# Nanobody design review: a DUF3310 domain-containing protein

The target is a DUF3310 domain-containing protein from Hyphomicrobiales.

Target sequence: MTHRHIDPKGWTLAKIDDVIGYGGLPAWLELRDAVRSDPNLLPKIRRIASHGTKHGEDIDAYRFWLNIADHLEGEHKAKAAPVGE

Starting nanobody, numbered sequentially along the chain: QVQLQESGGGLVQAGGSLRLSCAASGYTGSIKAMGWYRQAPGKEREFVAAIFWDGETMYADSVKGRFTISRDNAKNTVYLQMNSLKPEDTAVYYCAALGRRRSGSDYWGQGTQVTVSS

A model of the two together, with the target as the first chain:
Amino acid sequence: MTHRHIDPKGWTLAKIDDVIGYGGLPAWLELRDAVRSDPNLLPKIRRIASHGTKHGEDIDAYRFWLNIADHLEGEHKAKAAPVGE
Amino acid sequence: QVQLQESGGGLVQAGGSLRLSCAASGYTGSIKAMGWYRQAPGKEREFVAAIFWDGETMYADSVKGRFTISRDNAKNTVYLQMNSLKPEDTAVYYCAALGRRRSGSDYWGQGTQVTVSS
């Protein structure tokens, strides 16, 4: 049931952390698509992913999501940038 | 456990092309994404490209337009087509797989050397 949307899910820091650290492919795709719809999620992702990569544990998922955030931010800026100067 | 084997590296003149392959075997059903990283001597490992398991691709700015990552679903293999190679692309290229918890973290290949001569 794809139209049963509660308003934009509360993408809390805790939920983002759970998705990155423990989520499967569907959860990762949901987060990716959410960022495309709402780039204001990028600071939350960067905060979680930066924290996760600093704690000296095996956290390639968090490093990967920093790279994803960079890519998605660039993609969003390219779409939002006015072509005319 | 996932095992990754890179191949396709070598020596090539600037402006040339190479195609890297990374075959994943073992417990591959939990893979969420695969990607390529590279490390030049004395430098930190850096991101090159990644592909989500639904097929969507992402690239570092330094390789956009020159490198293409792709996936062959039937073989659990990802490829990195590297065109317009520059001496700055010289590095050991590592394949990585991101999977569900324990099975996906730290899955890296042993690396394949790419050397681009001027």

All structures and outcomes here are model predictions, and none has been checked by experiment.

## Round 1: Phe52 to Tyr, Ser105 to Asn, Asp106 to Arg

With these three replacements the nanobody ranks far lower than the starting design, and the model cannot place it reliably. Originally, Phe52 in CDR2 lies against target Leu29, Arg32, Phe64 and Ile68, a largely nonpolar patch that may not welcome a hydroxyl. In CDR3, Ser105 grazes target Asp60, and Asp106 sits near the like charges of target Asp58 and Asp60. Any benefit from reversing that charge is hidden in the combined result. The start remains the working design.

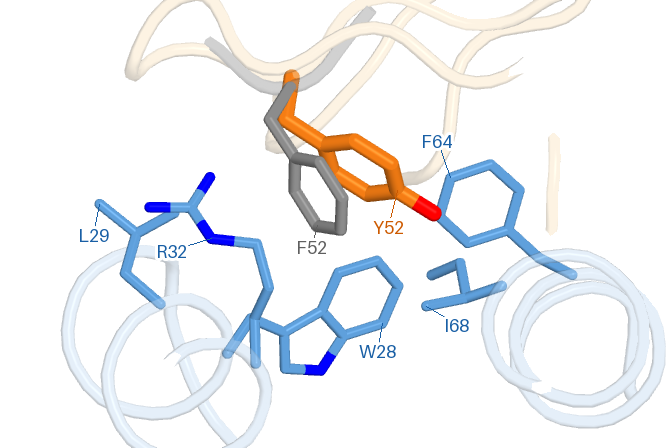
Phe52 to Tyr laid onto the earlier pose, with the old side chain gray, the new one orange, and target Trp28, Leu29, Arg32, Phe64 and Ile68 blue. The close-ups each come from a single predicted structure, whose polar contacts are dashed; only those that persist from model to model count as bonds in the text.

## Round 2: Lys32 to Arg, Glu56 to Leu, Met58 to Ser

This variant is much less likely to bind, by the model, and is set aside with no dependable pose. In the working design, Lys32 in CDR1 hydrogen-bonds to the backbone of target Gly23. In CDR2, Glu56 forms salt bridges with target Arg32 and Arg36, while Met58 covers target Arg32, Ile68, His71 and Leu72. A bulkier cation, a lost acid and a smaller nonpolar surface could each contribute.

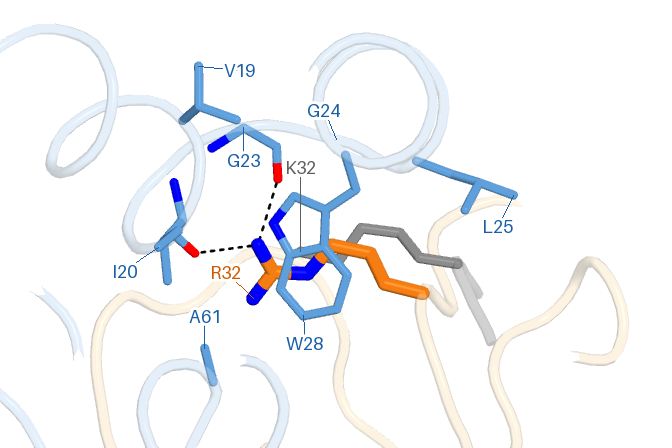
Binder Lys32 to Arg, with target residues including Gly23, Gly24, Leu25 and Trp28.

## Round 3: Thr57 to Ile, Tyr59 to Met

These CDR2 replacements leave the ranking about level and are not kept. Binder position 57 only brushes target His71, as either threonine or isoleucine. Position 59 hydrogen-bonds to the same histidine through its backbone, which methionine also does, so the side chain probably matters little to that bond.

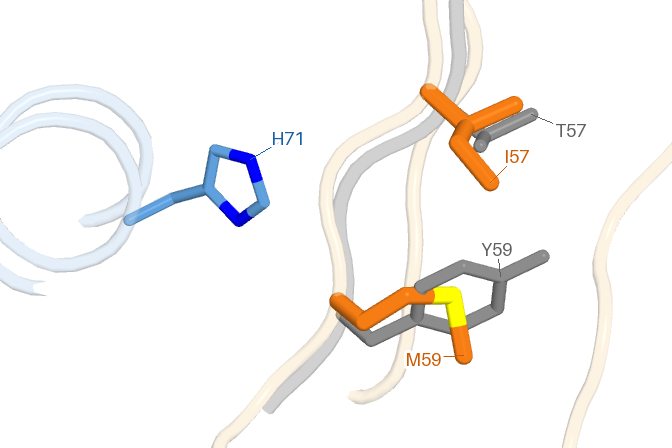
Tyr59 to Met and Thr57 to Ile beside target His71.

## Round 4: Lys32 to Glu

Glutamate at binder position 32 is expected to hurt badly, and the model finds no convincing complex. The lysine rests against target Gly24, Leu25 and Trp28 while bonding to the backbone of Gly23. Glutamate is shorter, oppositely charged and unable to donate a hydrogen bond to a backbone carbonyl, which plausibly explains the loss. Lysine stays.

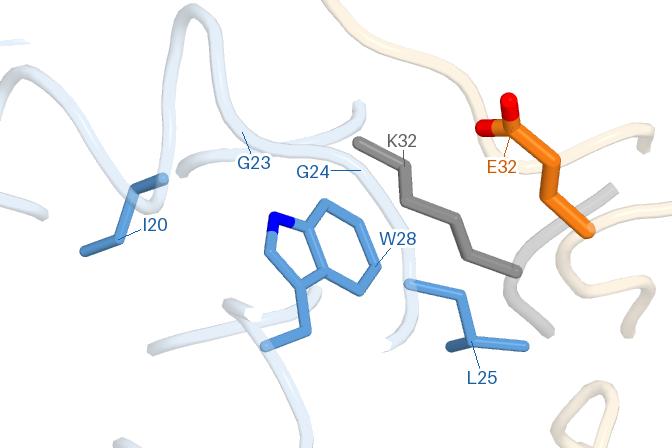
Binder Lys32 to Glu, with target Ile20, Gly23, Gly24, Leu25 and Trp28.

## Round 5: Glu56 to Asp, Met58 to Ile

Together, aspartate at 56 and isoleucine at 58 rank higher, and both enter the working design. Binder Asp56 keeps the salt bridges to target Arg32 and Arg36 but no longer lies close to the like charge of target Glu75. Binder Ile58 stays on target Ile68 and His71, giving up Arg32 and Leu72 and reaching Phe64. Farther away, binder Arg102 gains contact with target Tyr22. Less repulsion and a more compact nonpolar fit are both reasonable explanations, but this round cannot separate them.

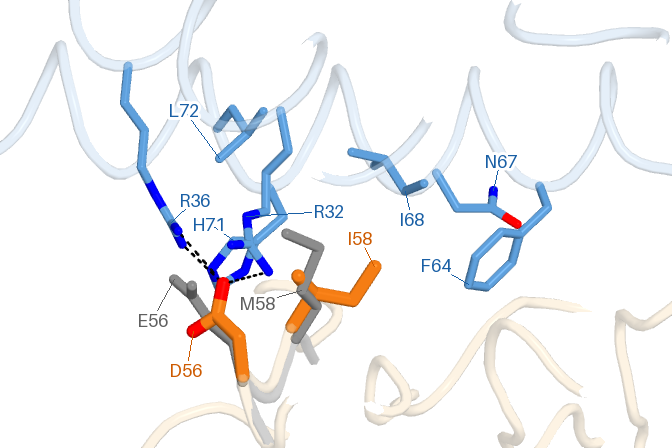
Met58 to Ile and Glu56 to Asp, with target residues including Arg32, Arg36, Phe64, Ile68 and His71.

## Round 6: Asp54 to Thr

Threonine at 54 ranks far below the working design and is not kept. Asp54, in CDR2, touches target Leu29 and forms a salt bridge with target Arg32. The variant has no trustworthy pose to inspect, but threonine is neutral and branched near the backbone, so it cannot supply the bridge and may also strain the loop.

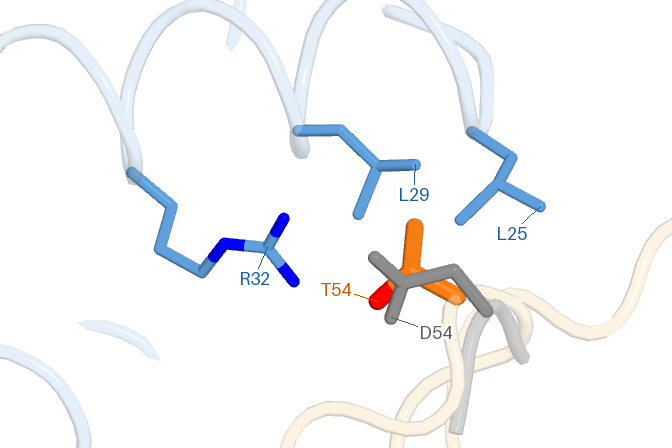
Asp54 to Thr laid onto the earlier pose, with target Leu25, Leu29 and Arg32.

## Round 7: Asp54 to His

By the model, histidine at the same position also makes binding far less likely, with the placement again uncertain. Its larger, mostly neutral ring is a poor substitute for a carboxylate beside target Arg32. The similar result from such different shapes points to the missing charge as a shared cause. Binder Asp54 stays.

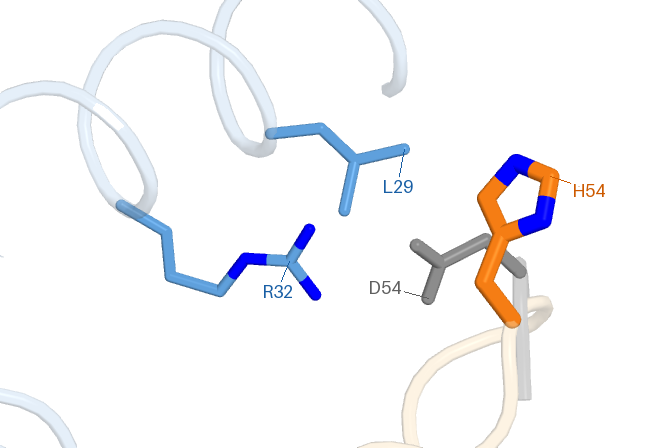
Asp54 to His beside target Leu29 and Arg32.

## Round 8: Arg102 to Leu

Leucine at this CDR3 position ranks about the same, so the working design keeps arginine. Binder Arg102 lies against target Gly21, Tyr22 and Tyr62 and hydrogen-bonds to Tyr62, whereas leucine makes no lasting contact. Meanwhile, binder Arg101 gains hydrogen bonds to target Tyr22 and the backbone of Gly21. The neighbor may be compensating, or the lost contacts may contribute little.

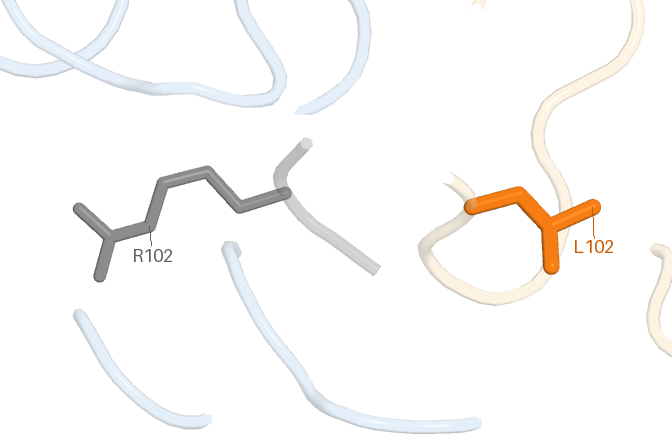
Arg102 to Leu, with the old binder laid onto the new pose and no target residue near enough to draw.

## Round 9: Trp53 to Val, Asp54 to Val

The pair of valines is expected to hurt greatly and is discarded, with no reliable complex emerging. Binder Trp53 normally leans on target Leu25, and valine offers much less surface for that. Valine at 54 also removes the charge that pairs with target Arg32. Since other replacements of Asp54 cause large drops alone, the value of the tryptophan remains unclear.

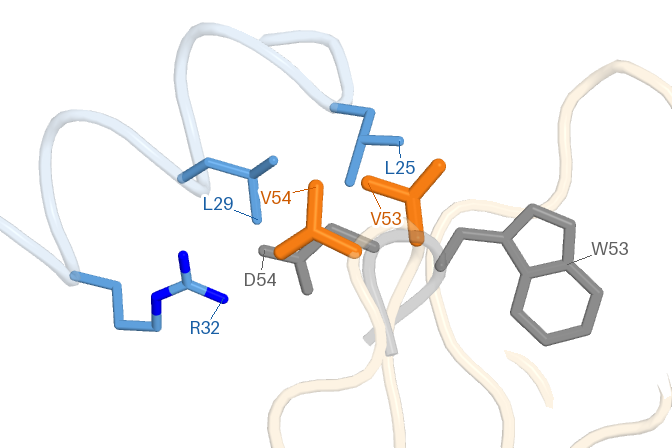
Asp54 to Val and Trp53 to Val laid onto the earlier pose, with target Leu25, Leu29 and Arg32.

## Round 10: Phe52 to Asp

With aspartate at 52, the design ranks far lower and has no well-defined placement. The binder's phenyl ring sits against target Leu29, Arg32 and Ile68. Although an acid could in principle pair with the arginine, losing the ring and putting a charge beside leucine and isoleucine probably costs much more. Phe52 is retained.

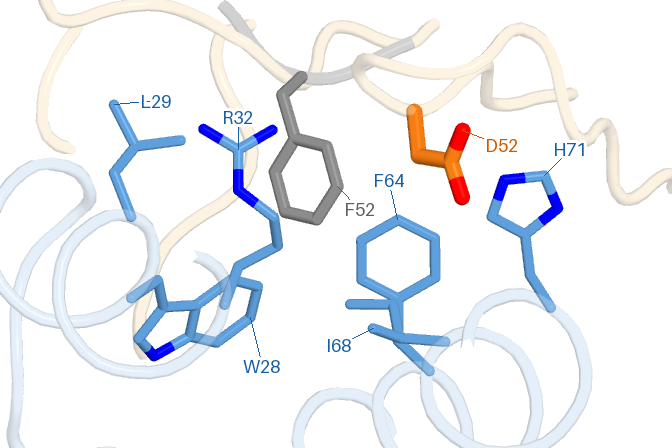
Phe52 to Asp, with target Trp28, Leu29, Arg32, Phe64, Ile68 and His71.

## Round 11: Phe52 to Val, Tyr59 to Phe

The model rates this combination much less likely to bind, and it is dropped. Binder Val52 touches target Phe64 instead of Leu29, Arg32 and Ile68, while binder Trp53 picks up target Leu29, Arg32 and Trp65. Binder position 59 loses its backbone bond to target His71, and binder Tyr37 its bond to target Asn67. The binder's Asp54 and Asp56 also stop resting on target Leu29 and Arg32, respectively. The interface may be shifting around the space the ring leaves, though valine is not tested alone.

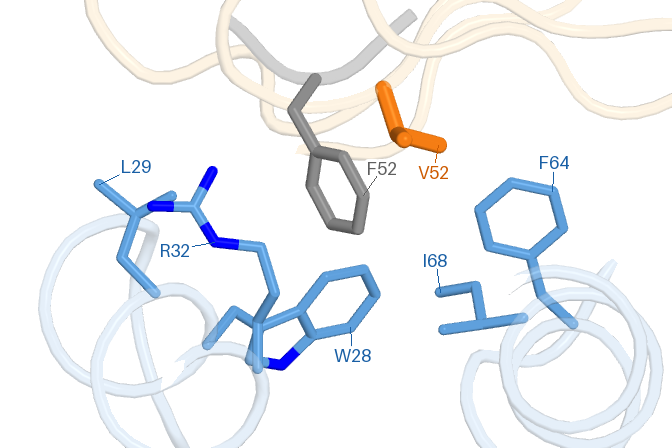
Phe52 to Val, with target Trp28, Leu29, Arg32, Phe64 and Ile68.

## Round 12: Asp106 to Ser

Serine at 106 is expected to help and joins the working design. The aspartate it replaces has no consistent target contact at this stage, though in the starting design it lies near target Asp58 and Asp60. Binder Ser106 sits against target Asp60 and hydrogen-bonds to it, and framework Trp108 gains a hydrogen bond to the same residue. Exchanging a negative charge for a small donor probably lets this part of the binder approach the acidic patch.

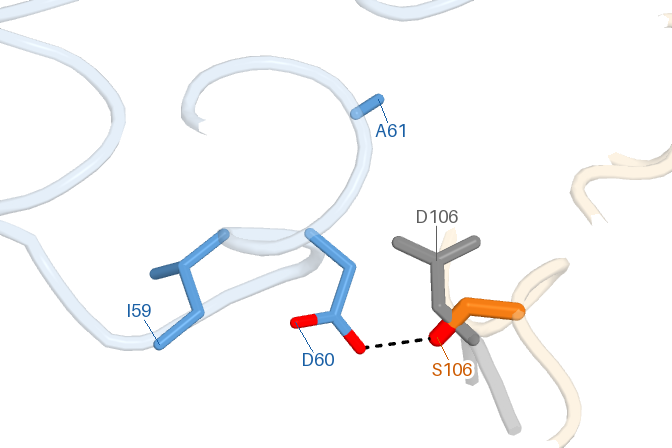
Asp106 to Ser, with target Ile59, Asp60 and Ala61.

## Round 13: Asp54 to Ser, Thr57 to Pro, Gly104 to Ser

This set ranks lower and is not carried forward. Binder Ser54 still touches target Leu29 but has no salt bridge to Arg32. Binder Pro57 only skims target His71, as threonine does, and position 104 remains unengaged. Elsewhere, binder Trp53 leaves target Leu25, Asp56 loses its bridge to target Arg36, and Trp108 loses its bond to target Asp60. The drop is milder than with other replacements at 54, perhaps because serine fits the loop more easily, but the accompanying changes blur the comparison.

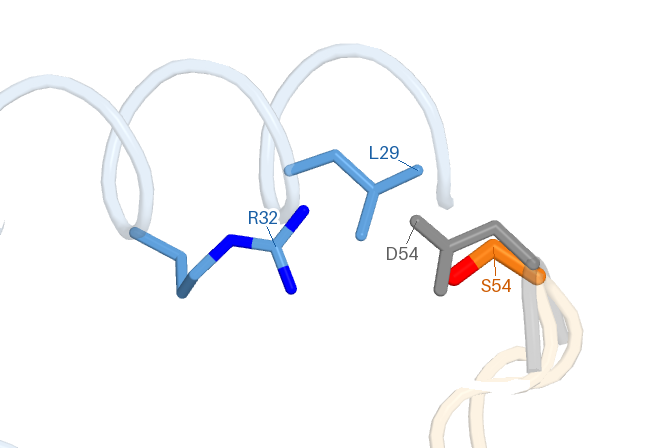
Asp54 to Ser beside target Leu29 and Arg32.

## Round 14: Ile58 to Gln

Glutamine at 58 makes binding far less likely, by the model, which cannot settle on a pose. Binder Ile58 fits against Phe64, Ile68 and His71 along one face of a target helix. A polar amide there would probably shed water without finding good partners, an explanation that also fits the serine of round 2. The working design is unchanged.

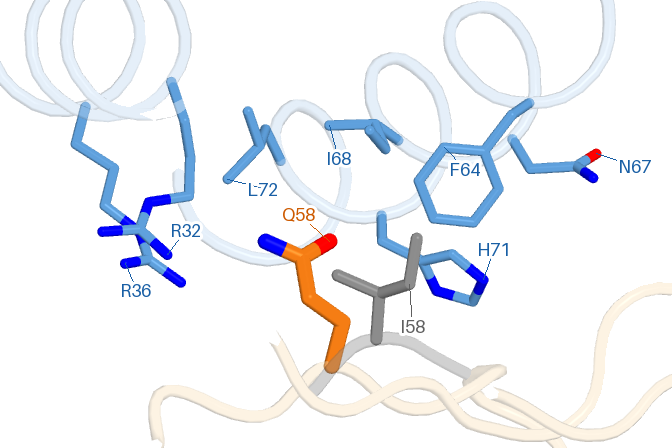
Ile58 to Gln, with target residues including Phe64, Asn67, Ile68 and His71.

## Round 15: Phe52 to Glu

Glutamate at 52 ranks far lower, gives no credible complex and is rejected. It reaches farther than the aspartate of round 10, yet still puts a charge where the ring meets target Leu29, Arg32 and Ile68. The site appears to need nonpolar bulk more than another partner for the arginine.

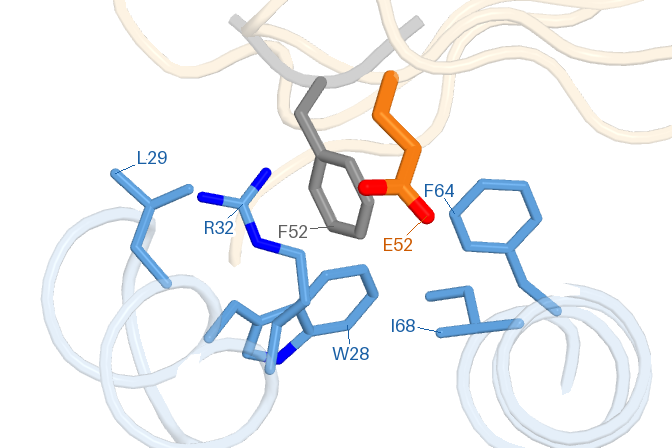
Phe52 to Glu, with target Trp28, Leu29, Arg32, Phe64 and Ile68.

## Round 16: Leu98 to Gln, Ser103 to Gly, Gly104 to Lys

These CDR3 replacements are expected neither to help nor to hurt overall, and none is kept. Binder Gln98 preserves leucine's contacts with target Trp28 and Phe64 but not Asp60, while positions 103 and 104 have no stable contact before or after. Binder Ser106 loses its hydrogen bond to target Asp60. That suggests the gain in round 12 may owe something to removing the acid, beyond forming this bond.

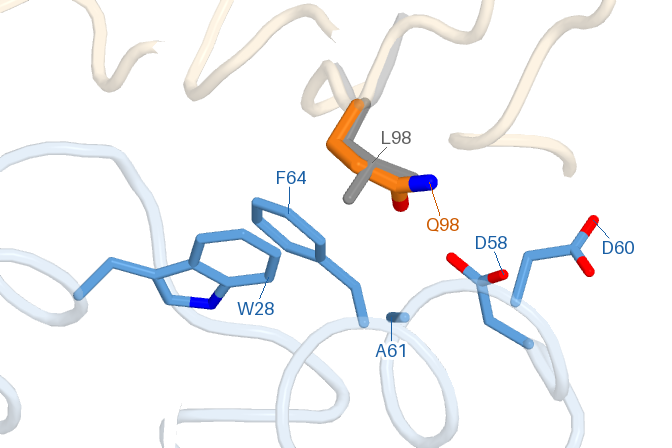
Leu98 to Gln, with target Trp28, Asp58, Asp60, Ala61 and Phe64.

## Round 17: Ile58 to Val, Leu98 to Phe, Ser103 to Asn

This variant is more likely to bind, by the model, and becomes the working design. Binder Phe98 keeps target Trp28, Asp60 and Phe64 and adds Ala61. The smaller Val58 holds target Ile68 and His71 but releases Phe64, which binder Phe52 now touches. Binder Ser106 gains a hydrogen bond to target Asp58, and Asn103 makes no persistent contact. Fuller aromatic packing around target Trp28 and Phe64 is a plausible cause, although no single replacement can be credited.

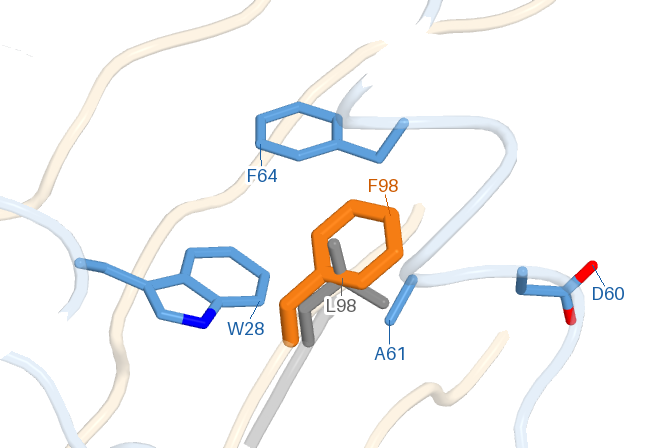
Leu98 to Phe, with target Trp28, Asp60, Ala61 and Phe64.

## Round 18: Ile31 to Asp, Phe52 to Tyr, Asp54 to Tyr

The three together rank far lower, lack a dependable pose and are not adopted. Ile31 in CDR1 has only glancing contact with target Leu25. Binder Phe52 is by now surrounded by target Leu29, Arg32, Phe64, Trp65 and Ile68, possibly leaving little room for a hydroxyl. Tyrosine at 54 removes the acid facing target Arg32, which earlier rounds suggest could account for much of the drop.

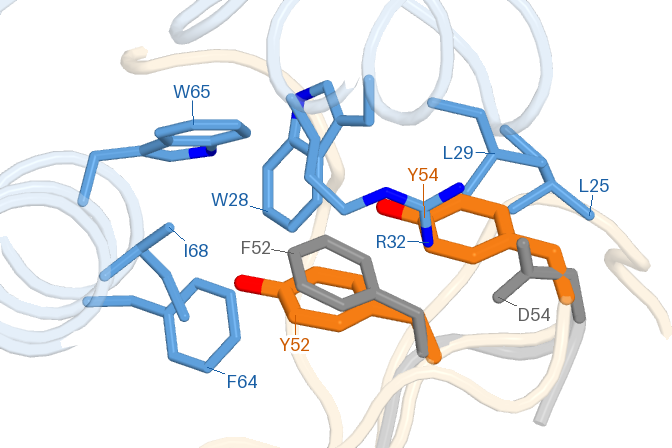
Phe52 to Tyr and Asp54 to Tyr laid onto the earlier pose, with target residues including Leu29, Arg32, Phe64, Trp65 and Ile68.

## The resulting design

The best design is that of round 17, which ranks far higher than the start and has a confidently predicted interface. Its net replacements are Glu56 to Asp, Met58 to Val, Leu98 to Phe, Ser103 to Asn and Asp106 to Ser.

Final sequence: QVQLQESGGGLVQAGGSLRLSCAASGYTGSIKAMGWYRQAPGKEREFVAAIFWDGDTVYADSVKGRFTISRDNAKNTVYLQMNSLKPEDTAVYYCAAFGRRRNGSSYWGQGTQVTVSS

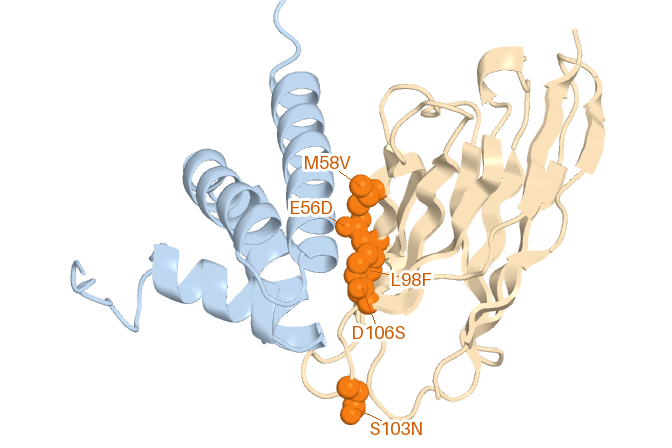
The whole final complex, with the target pale blue, the binder pale orange and the side chains that differ from the start as orange spheres.

## What this target wants from a binder

The predictions favor a nonpolar center against the target helices bearing Trp28, Leu29, Phe64 and Ile68. On the binder, that means phenylalanine at 52 and a compact aliphatic residue, isoleucine or valine, at 58. Position 98 appears more tolerant, with phenylalanine in the highest-ranked combination.

Around this center, they favor binder Lys32 against the backbone of target Gly23, aspartate at 54 facing target Arg32, and aspartate at 56 bridging target Arg32 and Arg36. Near target Asp58 and Asp60, a small neutral donor at binder position 106 is preferred to an acid. Binder side chains at 57 and 102 to 104 seem to matter less.

The model argues against acids at binder positions 32 and 52, a polar residue at 58, and giving up Asp54. Tyrosine and valine at 52 also warrant caution, although each is seen only alongside other replacements.